The most distinctive thing about this site is a phenylalanine in an exposed loop, with a threonine on one side and a glutamate on the other: a greasy aromatic ring in polar surroundings. It belongs to a NUDIX domain-containing protein from Enterococcus gallinarum, and the binder is a nanobody. NUDIX proteins are best known as hydrolases that cleave nucleoside diphosphate compounds. Every structure and every outcome below is computed, not measured in a lab.

Target sequence: MDEKLYFSYVVIITKYKGKYLFVKHKDRETFEIPGGKIDPGETAYEAAKRELFEETGALLFSVQKIFYYEVSTSSKTDYGIVFVSDITKKGMS

Starting nanobody: QVQLQESGGGLVQAGSSLRLACAATGSNFSLFNMGWYRQAPGKQRGMVAIIDILGSTNYADSVKGRFTISRDNAKNTVYLQMNSLKPEDTATYYCHALDLGFRDDHGRPGDYWGQGTQVTVSS

Predicted starting complex, target first:
Amino acid sequence: MDEKLYFSYVVIITKYKGKYLFVKHKDRETFEIPGGKIDPGETAYEAAKRELFEETGALLFSVQKIFYYEVSTSSKTDYGIVFVSDITKKGMS
Amino acid sequence: QVQLQESGGGLVQAGSSLRLACAATGSNFSLFNMGWYRQAPGKQRGMVAIIDILGSTNYADSVKGRFTISRDNAKNTVYLQMNSLKPEDTATYYCHALDLGFRDDHGRPGDYWGQGTQVTVSS
């Protein structure tokens, strides 16, 4: 099964207490949905869970894949995957 | 190459409404996270409203309940409906797109800005 699609990026549309969460990374002036690169050796689900914890402090949450999309660069094609999450418990923000 | 064109700015009295539009060309608009940012002279550019690829939104506290961001993927356009305008809303308003479908050589998504439209609210 190692011929499955490999995903390079995850984004997680994230809800907590009825509100959508957006994050501002230190290197940017803009607000974004949580997400990031998939690390070597991670599945897309593992990356989504890690990014969600790292960026929001989520401790208990659902994660569901909804679709994937093509990501273009100047020299290659990668894939990104969109998840949705409902956080039920967070650590301190 | 993504290009963003804002429209709808102008000079209005306090309490009035305006609707800004931002039309995008170039790439797959359905993969754009879109936003409106504003900058008054001598101040840093700040977020006003953002809308993601599934239509989830967030707003600056100063505009909640008065401003509404929306998108029309068929027209490649994002809107900002601005109600109950105050003199404090006076600024240049910039459209911003983050193209999730493109990554540069550093792994960053495409990050594009319009040239801005002036909104001036007189008391």
């Amino acid at each position: 099964m190692d011929e499955k699609l490999y995903f390079s990026y995850v984004v997680i549309i994230t809800k907590y207490k009825g509100k959508y969460l957006f994050v501002k990374h230190k290197d940017r002036e803009t607000f974004e949905i949580p997400g990031g690169k998939i690390d070597p050796g991670e599945t897309a689900y593992e990356a989504a869970k890690r990014e969600l914890f790292e960026e929001t402090g989520a401790l208990l949450f659902s994660v569901q894949k909804i679709f994937y999309y093509e990501v273009s660069t100047s020299s290659k094609t990668d894939y990104g995957i969109v998840f949705v999450s409902d956080i039920t418990k967070k650590g301190m923000s | 190459q993504v290009q963003l064109q804002e429209s709808g700015g102008g000079l209005v009295q306090a309490g009035s409404s305006l609707r800004l539009a931002c039309a995008a060309t170039g790439s797959n608009f359905s993969l754009f996270n879109m936003g409106w940012y504003r900058q008054a002279p001598g101040k840093q550019r700040g977020m006003v409203a953002i809308i993601d690829i599934l239509g989830s939104t967030n707003y600056a506290d100063s505009v909640k309940g008065r401003f509404t961001i929306s998108r029309d993927n068929a027209k490649n356009t994002v809107y900002l409906q601005m109600n109950s305008l105050k003199p404090e809303d006076t600024a240049t308003y910039y459209c911003h797109a983050l193209d999730l479908g493109f990554r540069d050589d550093h792994g960053r998504p495409g990050d594009y800005w319009g040239q801005g439209t002036q909104v001036t609210v007189s008391s």

Residues are counted straight along each chain, so the nanobody numbers don't follow an antibody scheme. That phenylalanine is target Phe31. Around it lie the charged loop residues Arg28, Glu29 and Glu32, and next to them a strand surface rich in Tyr, Val, Ile and Phe. In the starting model, binder Tyr37, Met47 and Ile50 gather around Phe31, and binder Arg45 forms a salt bridge with target Glu29. CDR2 covers target Ile13, Tyr20 and Phe22, while CDR3 runs along target Tyr69 to Ser74. Each candidate below is compared with the parent, meaning the best design so far.

The first candidate carries G101L, in CDR3. Once G101L is in the sequence, predicted affinity is much lower, so the parent stays. In the parent, binder Gly101 pairs backbone to backbone with target Ser72. With Leu101 the model can't settle on a placement, so there are no new contacts to read. My inference is that a bulky side chain doesn't suit this tight spot.

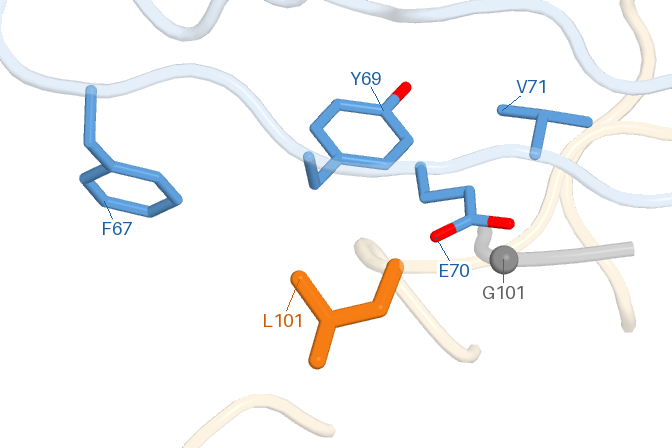
Close-up of G101L, with the old side chain in gray, the new one in orange and target residues Phe67, Tyr69, Glu70 and Val71 in blue. The close-ups each come from a single predicted structure, whose polar contacts are dashed; the text follows the consensus of the predictions, so the two can differ.

Next is L31Q, in CDR1. Carrying L31Q, the binder is predicted to attach to the target far less firmly, and the parent is kept. Leu31 rests against the ring of target Tyr69. The model finds no reliable pose for the Gln31 version. A polar amide is probably a poor replacement for a greasy side chain on an aromatic ring.

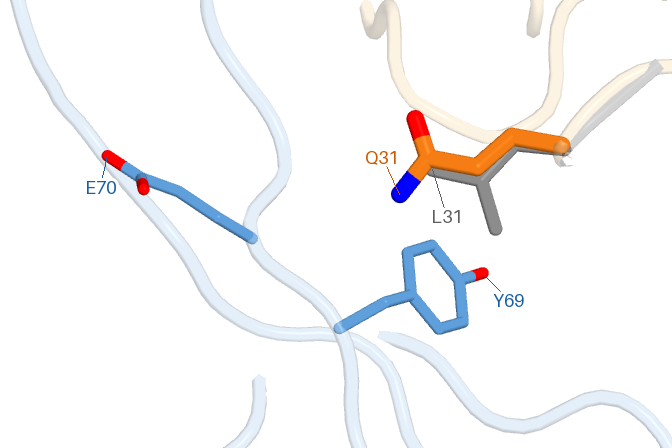
Close-up of L31Q, laid onto the earlier design's pose, with target residues Tyr69 and Glu70.

The next candidate combines two CDR3 mutations, L100F and R103K. Regarding the target, this variant is predicted to be a much worse binder than the parent, which remains in place. Leu100 touches target Tyr69, while Arg103 lies over target Tyr9 and Val71 and also pairs through its backbone with Ser72. The double mutant gives no trustworthy pose. Both mutations are conservative on paper, and nothing here tells us which one does the damage.

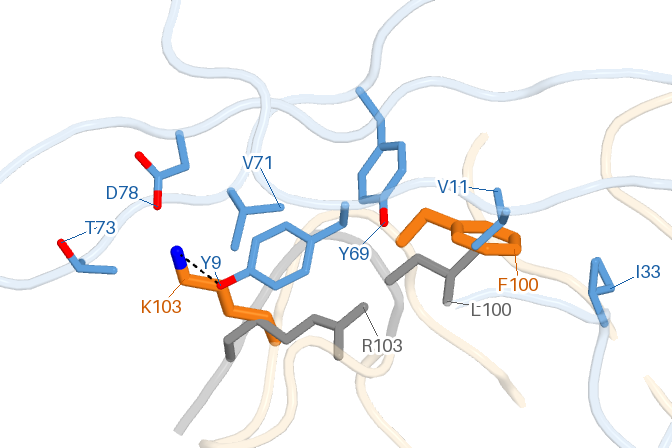
Close-up of L100F and R103K, with target residues Tyr9, Val11, Ile33, Tyr69, Val71, Thr73 and Asp78.

Now S56N, in CDR2. Once S56N is in the sequence, predicted affinity is higher, and this design becomes the parent. Ser56 already sits against target Tyr20. Asn56 keeps that contact and adds a hydrogen bond to the same tyrosine, while binder Asp52 loses its contact with target Ile13. The likely reason for the gain is that the longer, polar Asn side chain can use Tyr20 more fully.

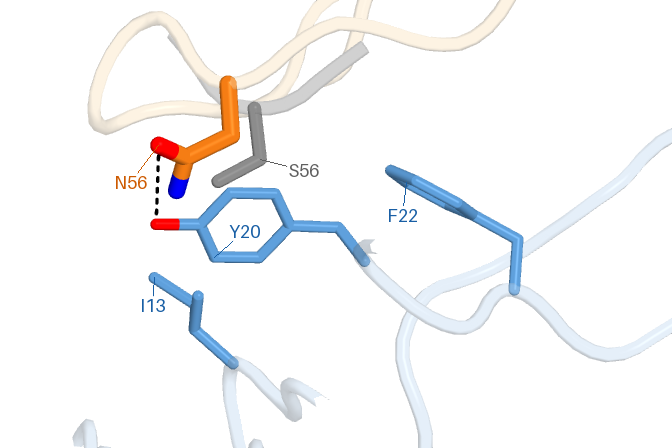
Close-up of S56N, with target residues Ile13, Tyr20 and Phe22.

L54S is also in CDR2. Carrying L54S, the binder is expected to hold the target far less firmly, so the parent stands. Leu54 covers target Ile13, a hydrophobic contact. With Ser54 the predicted complex has no dependable arrangement. Serine is smaller and polar, which probably leaves Ile13 without a good partner.

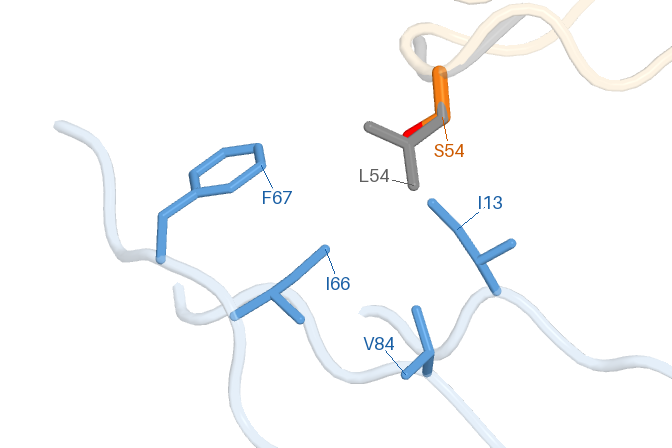
Close-up of L54S, laid onto the earlier design's pose, with target residues Ile13, Ile66, Phe67 and Val84.

G107Y goes into the far part of CDR3. Regarding the target, the G107Y variant is predicted to be a much worse binder than the parent, which is retained. Gly107 only grazes target Tyr9, so there is little contact to lose. With Tyr107 the model no longer commits to a binding mode. The contacts don't explain the drop, though the sheer size of the new side chain is a reasonable suspect.

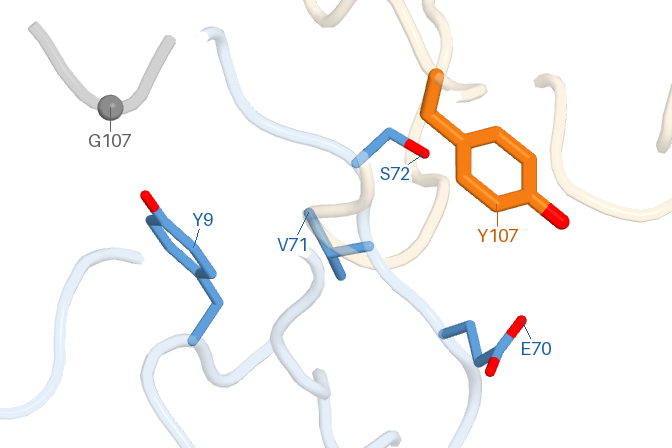
Close-up of G107Y, laid onto the earlier design's pose, with target residues Tyr9, Glu70, Val71 and Ser72.

Position 54 comes up again with L54G. Once L54G is in the sequence, predicted affinity is much lower, and the parent doesn't change. The contact at stake is again Leu54 on target Ile13, and again the pose can't be trusted. Glycine has no side chain to cover Ile13, so this fits the same reading as L54S: the site seems to need hydrophobic bulk here.

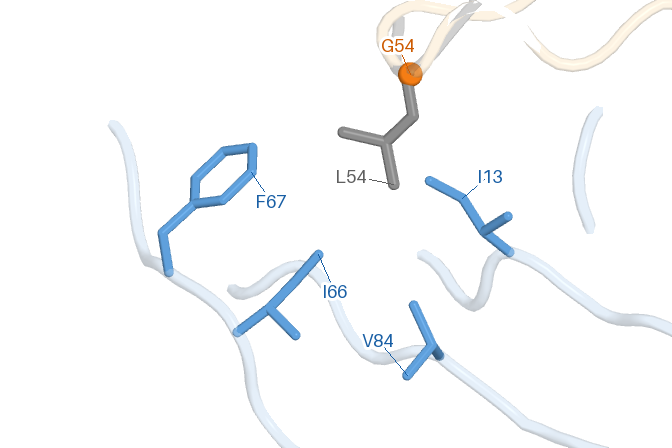
Close-up of L54G, laid onto the earlier design's pose, with target residues Ile13, Ile66, Phe67 and Val84.

Position 31 returns too, with L31D. Carrying L31D, the binder is predicted to grip the target far less firmly, so the parent carries on. Leu31 touches target Tyr69, and the Asp31 version has no well-defined pose. A negative charge is likely even less at home against that ring than a neutral polar group, and target Glu70 next door is negative as well.

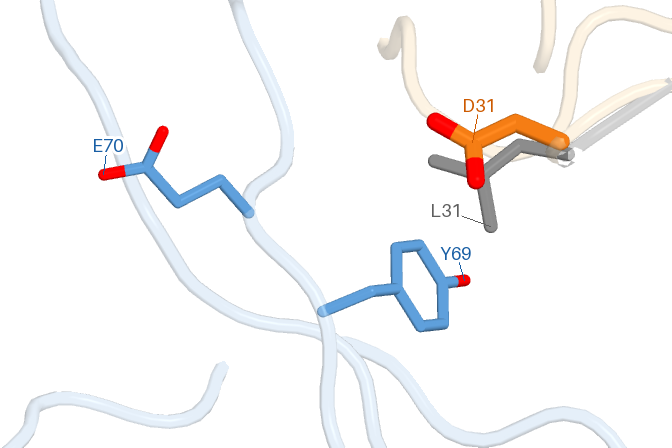
Close-up of L31D, laid onto the earlier design's pose, with target residues Tyr69 and Glu70.

The next candidate pairs T57W in CDR2 with D105R in CDR3. Regarding the target, this variant is predicted to be a better binder than the parent, and it takes over as the parent. The contacts don't explain why. Thr57 has no lasting contact with the target, and Trp57 only brushes Phe22. Asp105 gives up a hydrogen bond to target Ser74, and Arg105 finds no steady partner. Binder Phe102 also loses its contact with Ser72. The gain belongs to the pair, because neither mutation is modelled alone.

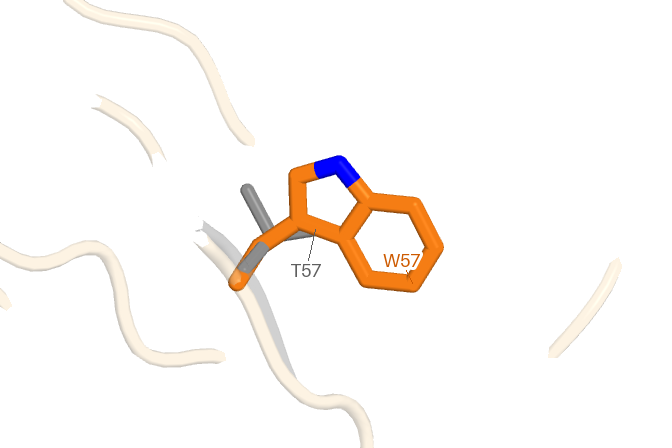
Close-up of T57W, where no target residue is close enough to be drawn.

R103W swaps a charged CDR3 side chain for a large aromatic one. Once R103W is in the sequence, predicted affinity is about unchanged, so the parent stays. Arg103 lies on target Tyr9 and Val71. Trp103 keeps both and adds Val11 and Gly36, yet the extra contact brings no clear benefit. This suggests that breadth matters more here than positive charge.

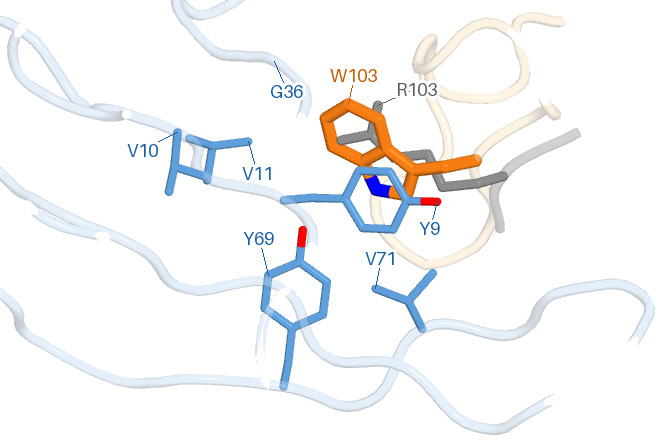
Close-up of R103W, with target residues Tyr9, Val10, Val11, Gly36, Tyr69 and Val71.

L54W and R103E arrive together. Carrying L54W and R103E, the binder is predicted to attach to the target far less firmly, and the parent holds. The contacts at risk are Leu54 on target Ile13 and Arg103 on target Tyr9 and Val71. The model gives no firm pose for the pair, so the blame can't be divided. Trp54 may be too large, Glu103 may carry the wrong charge, or both.

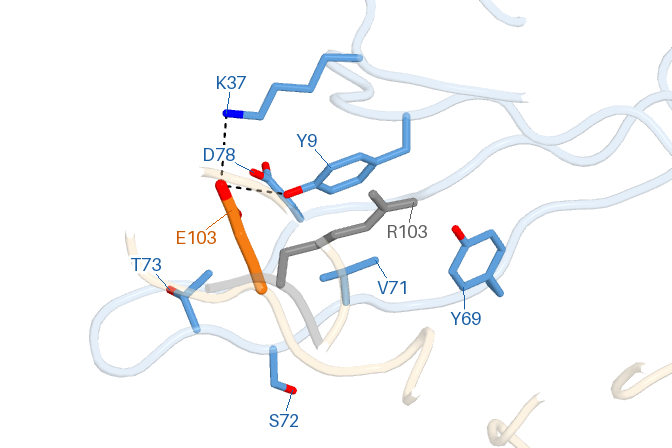
Close-up of R103E, with target residues Tyr9, Lys37, Tyr69, Val71, Ser72, Thr73 and Asp78.

L100Y is a single mutation in CDR3. Regarding the target, the L100Y variant is predicted to be a better binder than the parent, and it becomes the new one. Leu100 touches target Val11 and Tyr69. Tyr100 keeps Val11, moves onto Ile33, and its side chain hydrogen-bonds to the backbone of Ile33, while its own backbone bonds to Tyr69. Elsewhere, binder Asn33 gains a hydrogen bond to the backbone of Phe31, and binder Ile53 reaches Ile33 and Val82. Tyrosine probably works because it offers both a ring and a polar hydroxyl.

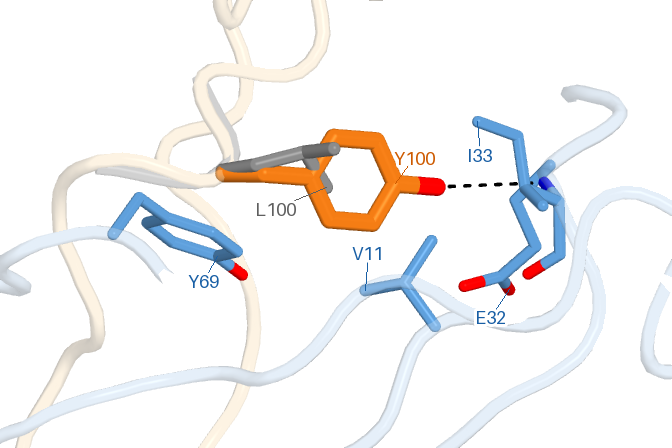
Close-up of L100Y, with target residues Val11, Glu32, Ile33 and Tyr69.

Y100N tests the same position. Once Y100N is in the sequence, predicted affinity is much lower, so Tyr100 stays in the parent. Asn100 keeps the backbone hydrogen bond to target Tyr69 and rests on that residue, but it loses Val11 and both contacts with Ile33. Binder Asn33, Ile53 and Phe102 each lose a contact too. Asparagine is polar but has no ring, which probably leaves the hydrophobic residues poorly covered.

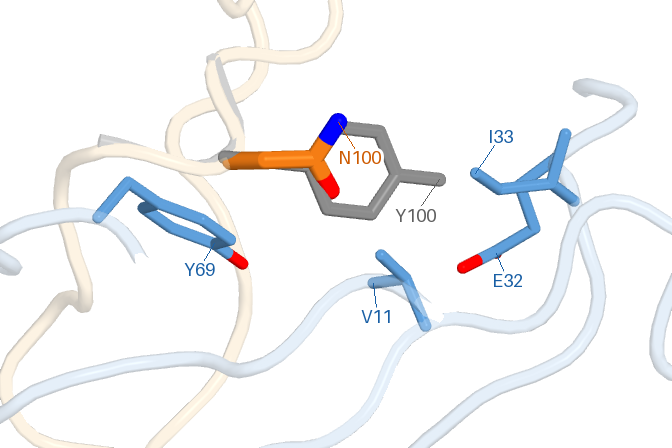
Close-up of Y100N, with target residues Val11, Glu32, Ile33 and Tyr69.

Y100L and G101R come as a pair. Carrying Y100L and G101R, the binder is expected to hold the target far less firmly, and the parent is kept. Leu100 touches Val11 and Tyr69 but loses Ile33, while Arg101 keeps the backbone pairing with Ser72. Binder Leu31 gains Phe67 and Arg103 gains a hydrogen bond to Tyr69, but Asn33, Arg45 and Ile53 each lose a contact. Y100L alone would simply restore the previous parent, so it probably accounts for part of the drop; how much Arg101 adds is unclear.

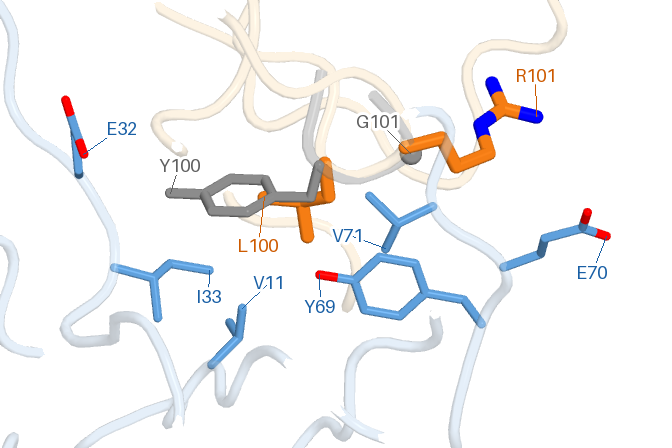
Close-up of Y100L and G101R, with target residues Val11, Glu32, Ile33, Tyr69, Glu70 and Val71.

I50D puts a charge in CDR2. Regarding the target, the I50D variant is predicted to be a worse binder than the parent, which stays. Asp50 still touches target Phe22, as Ile50 does, but two hydrogen bonds vanish elsewhere: binder Asn33 to the backbone of Phe31, and binder Asn58 to the backbone of Tyr20. A negative charge is probably a poor neighbor for the aromatic Phe22.

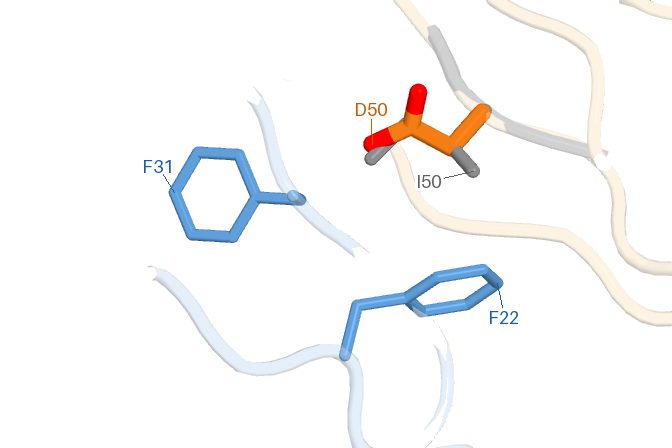
Close-up of I50D, with target residues Phe22 and Phe31.

N33R in CDR1 comes with W57I in CDR2. Once N33R and W57I are in the sequence, predicted affinity is much lower, so the parent remains. Asn33 bonds to the backbone of target Phe31 and touches Ile33; Arg33 touches only Thr30. Trp57 merely skims Tyr20 and Phe22, and Ile57 has no steady contact. The whole pose shifts: binder Asn28 and Leu31 gain contacts, but Tyr37 loses Thr30 and Phe31. Losing the Asn33 contacts may matter, but the two mutations can't be separated.

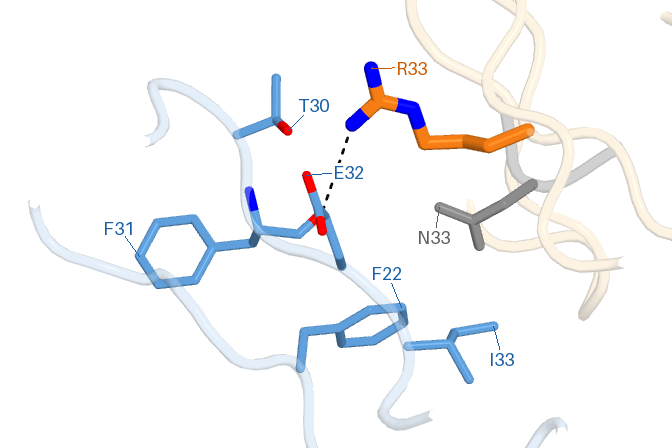
Close-up of N33R, with target residues Phe22, Thr30, Phe31, Glu32 and Ile33.

R103G strips the side chain from position 103. Carrying R103G, the binder is predicted to attach to the target far less firmly, and the parent is unchanged. Gly103 keeps the backbone pairing with Ser72 but loses Tyr9 and Val71, and binder Asn33, Arg45 and Ile53 each lose a contact. Since Trp103 does about as well as Arg103, the likely problem is missing bulk.

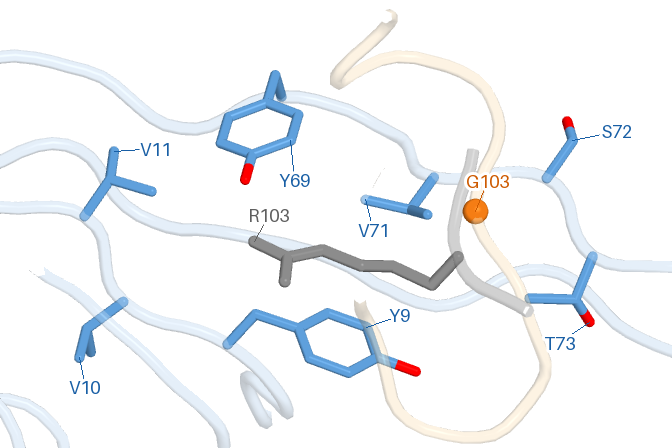
Close-up of R103G, with target residues Tyr9, Val10, Val11, Tyr69, Val71, Ser72 and Thr73.

That leaves the design with S56N, T57W, D105R and L100Y as the overall best, predicted to bind far better than the starting nanobody.

Best design: QVQLQESGGGLVQAGSSLRLACAATGSNFSLFNMGWYRQAPGKQRGMVAIIDILGNWNYADSVKGRFTISRDNAKNTVYLQMNSLKPEDTATYYCHALDYGFRDRHGRPGDYWGQGTQVTVSS

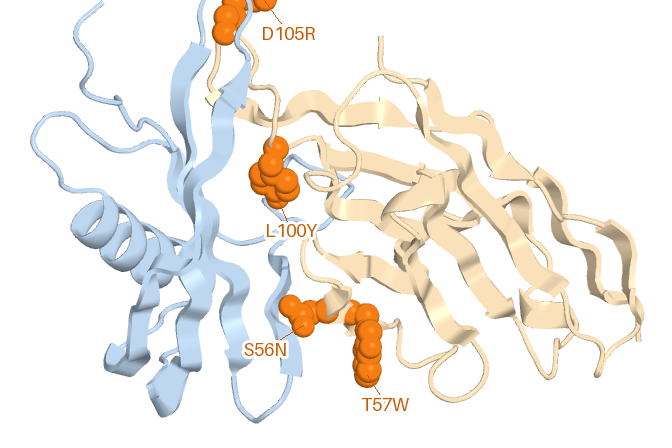
The whole final complex, with the target in pale blue, the binder in pale orange and the side chains that differ from the start as orange spheres.

So what does this target want from a binder? The predictions favor greasy side chains over its hydrophobic strands. Keep Leu at 31, against Tyr69, since both polar replacements fail, and keep Leu at 54, over Ile13, where Ser and Gly fail and Trp is only seen alongside R103E. Ile50 is favored over Asp. Position 100 favors Tyr, which combines a ring with hydrogen bonding near Ile33; Leu is weaker and Asn much weaker, while Phe is only seen with R103K. Position 103 wants a broad side chain over Tyr9 and Val71, either Arg or Trp, and not Gly; Lys and Glu are unresolved.

Polar groups pay off at particular points: Asn56 on Tyr20, and apparently Asn33 on the Phe31 backbone. Arg45 opposite Glu29 makes sense by charge, though no candidate changes it. Leave Gly101 and Gly107 small, with the caveat that Arg101 is only seen next to Y100L. Treat Trp57 and Arg105 as a helpful pair whose benefit the contacts don't explain. Above all, avoid putting polar or charged groups against the greasy patches, or trimming away the side chains that cover them.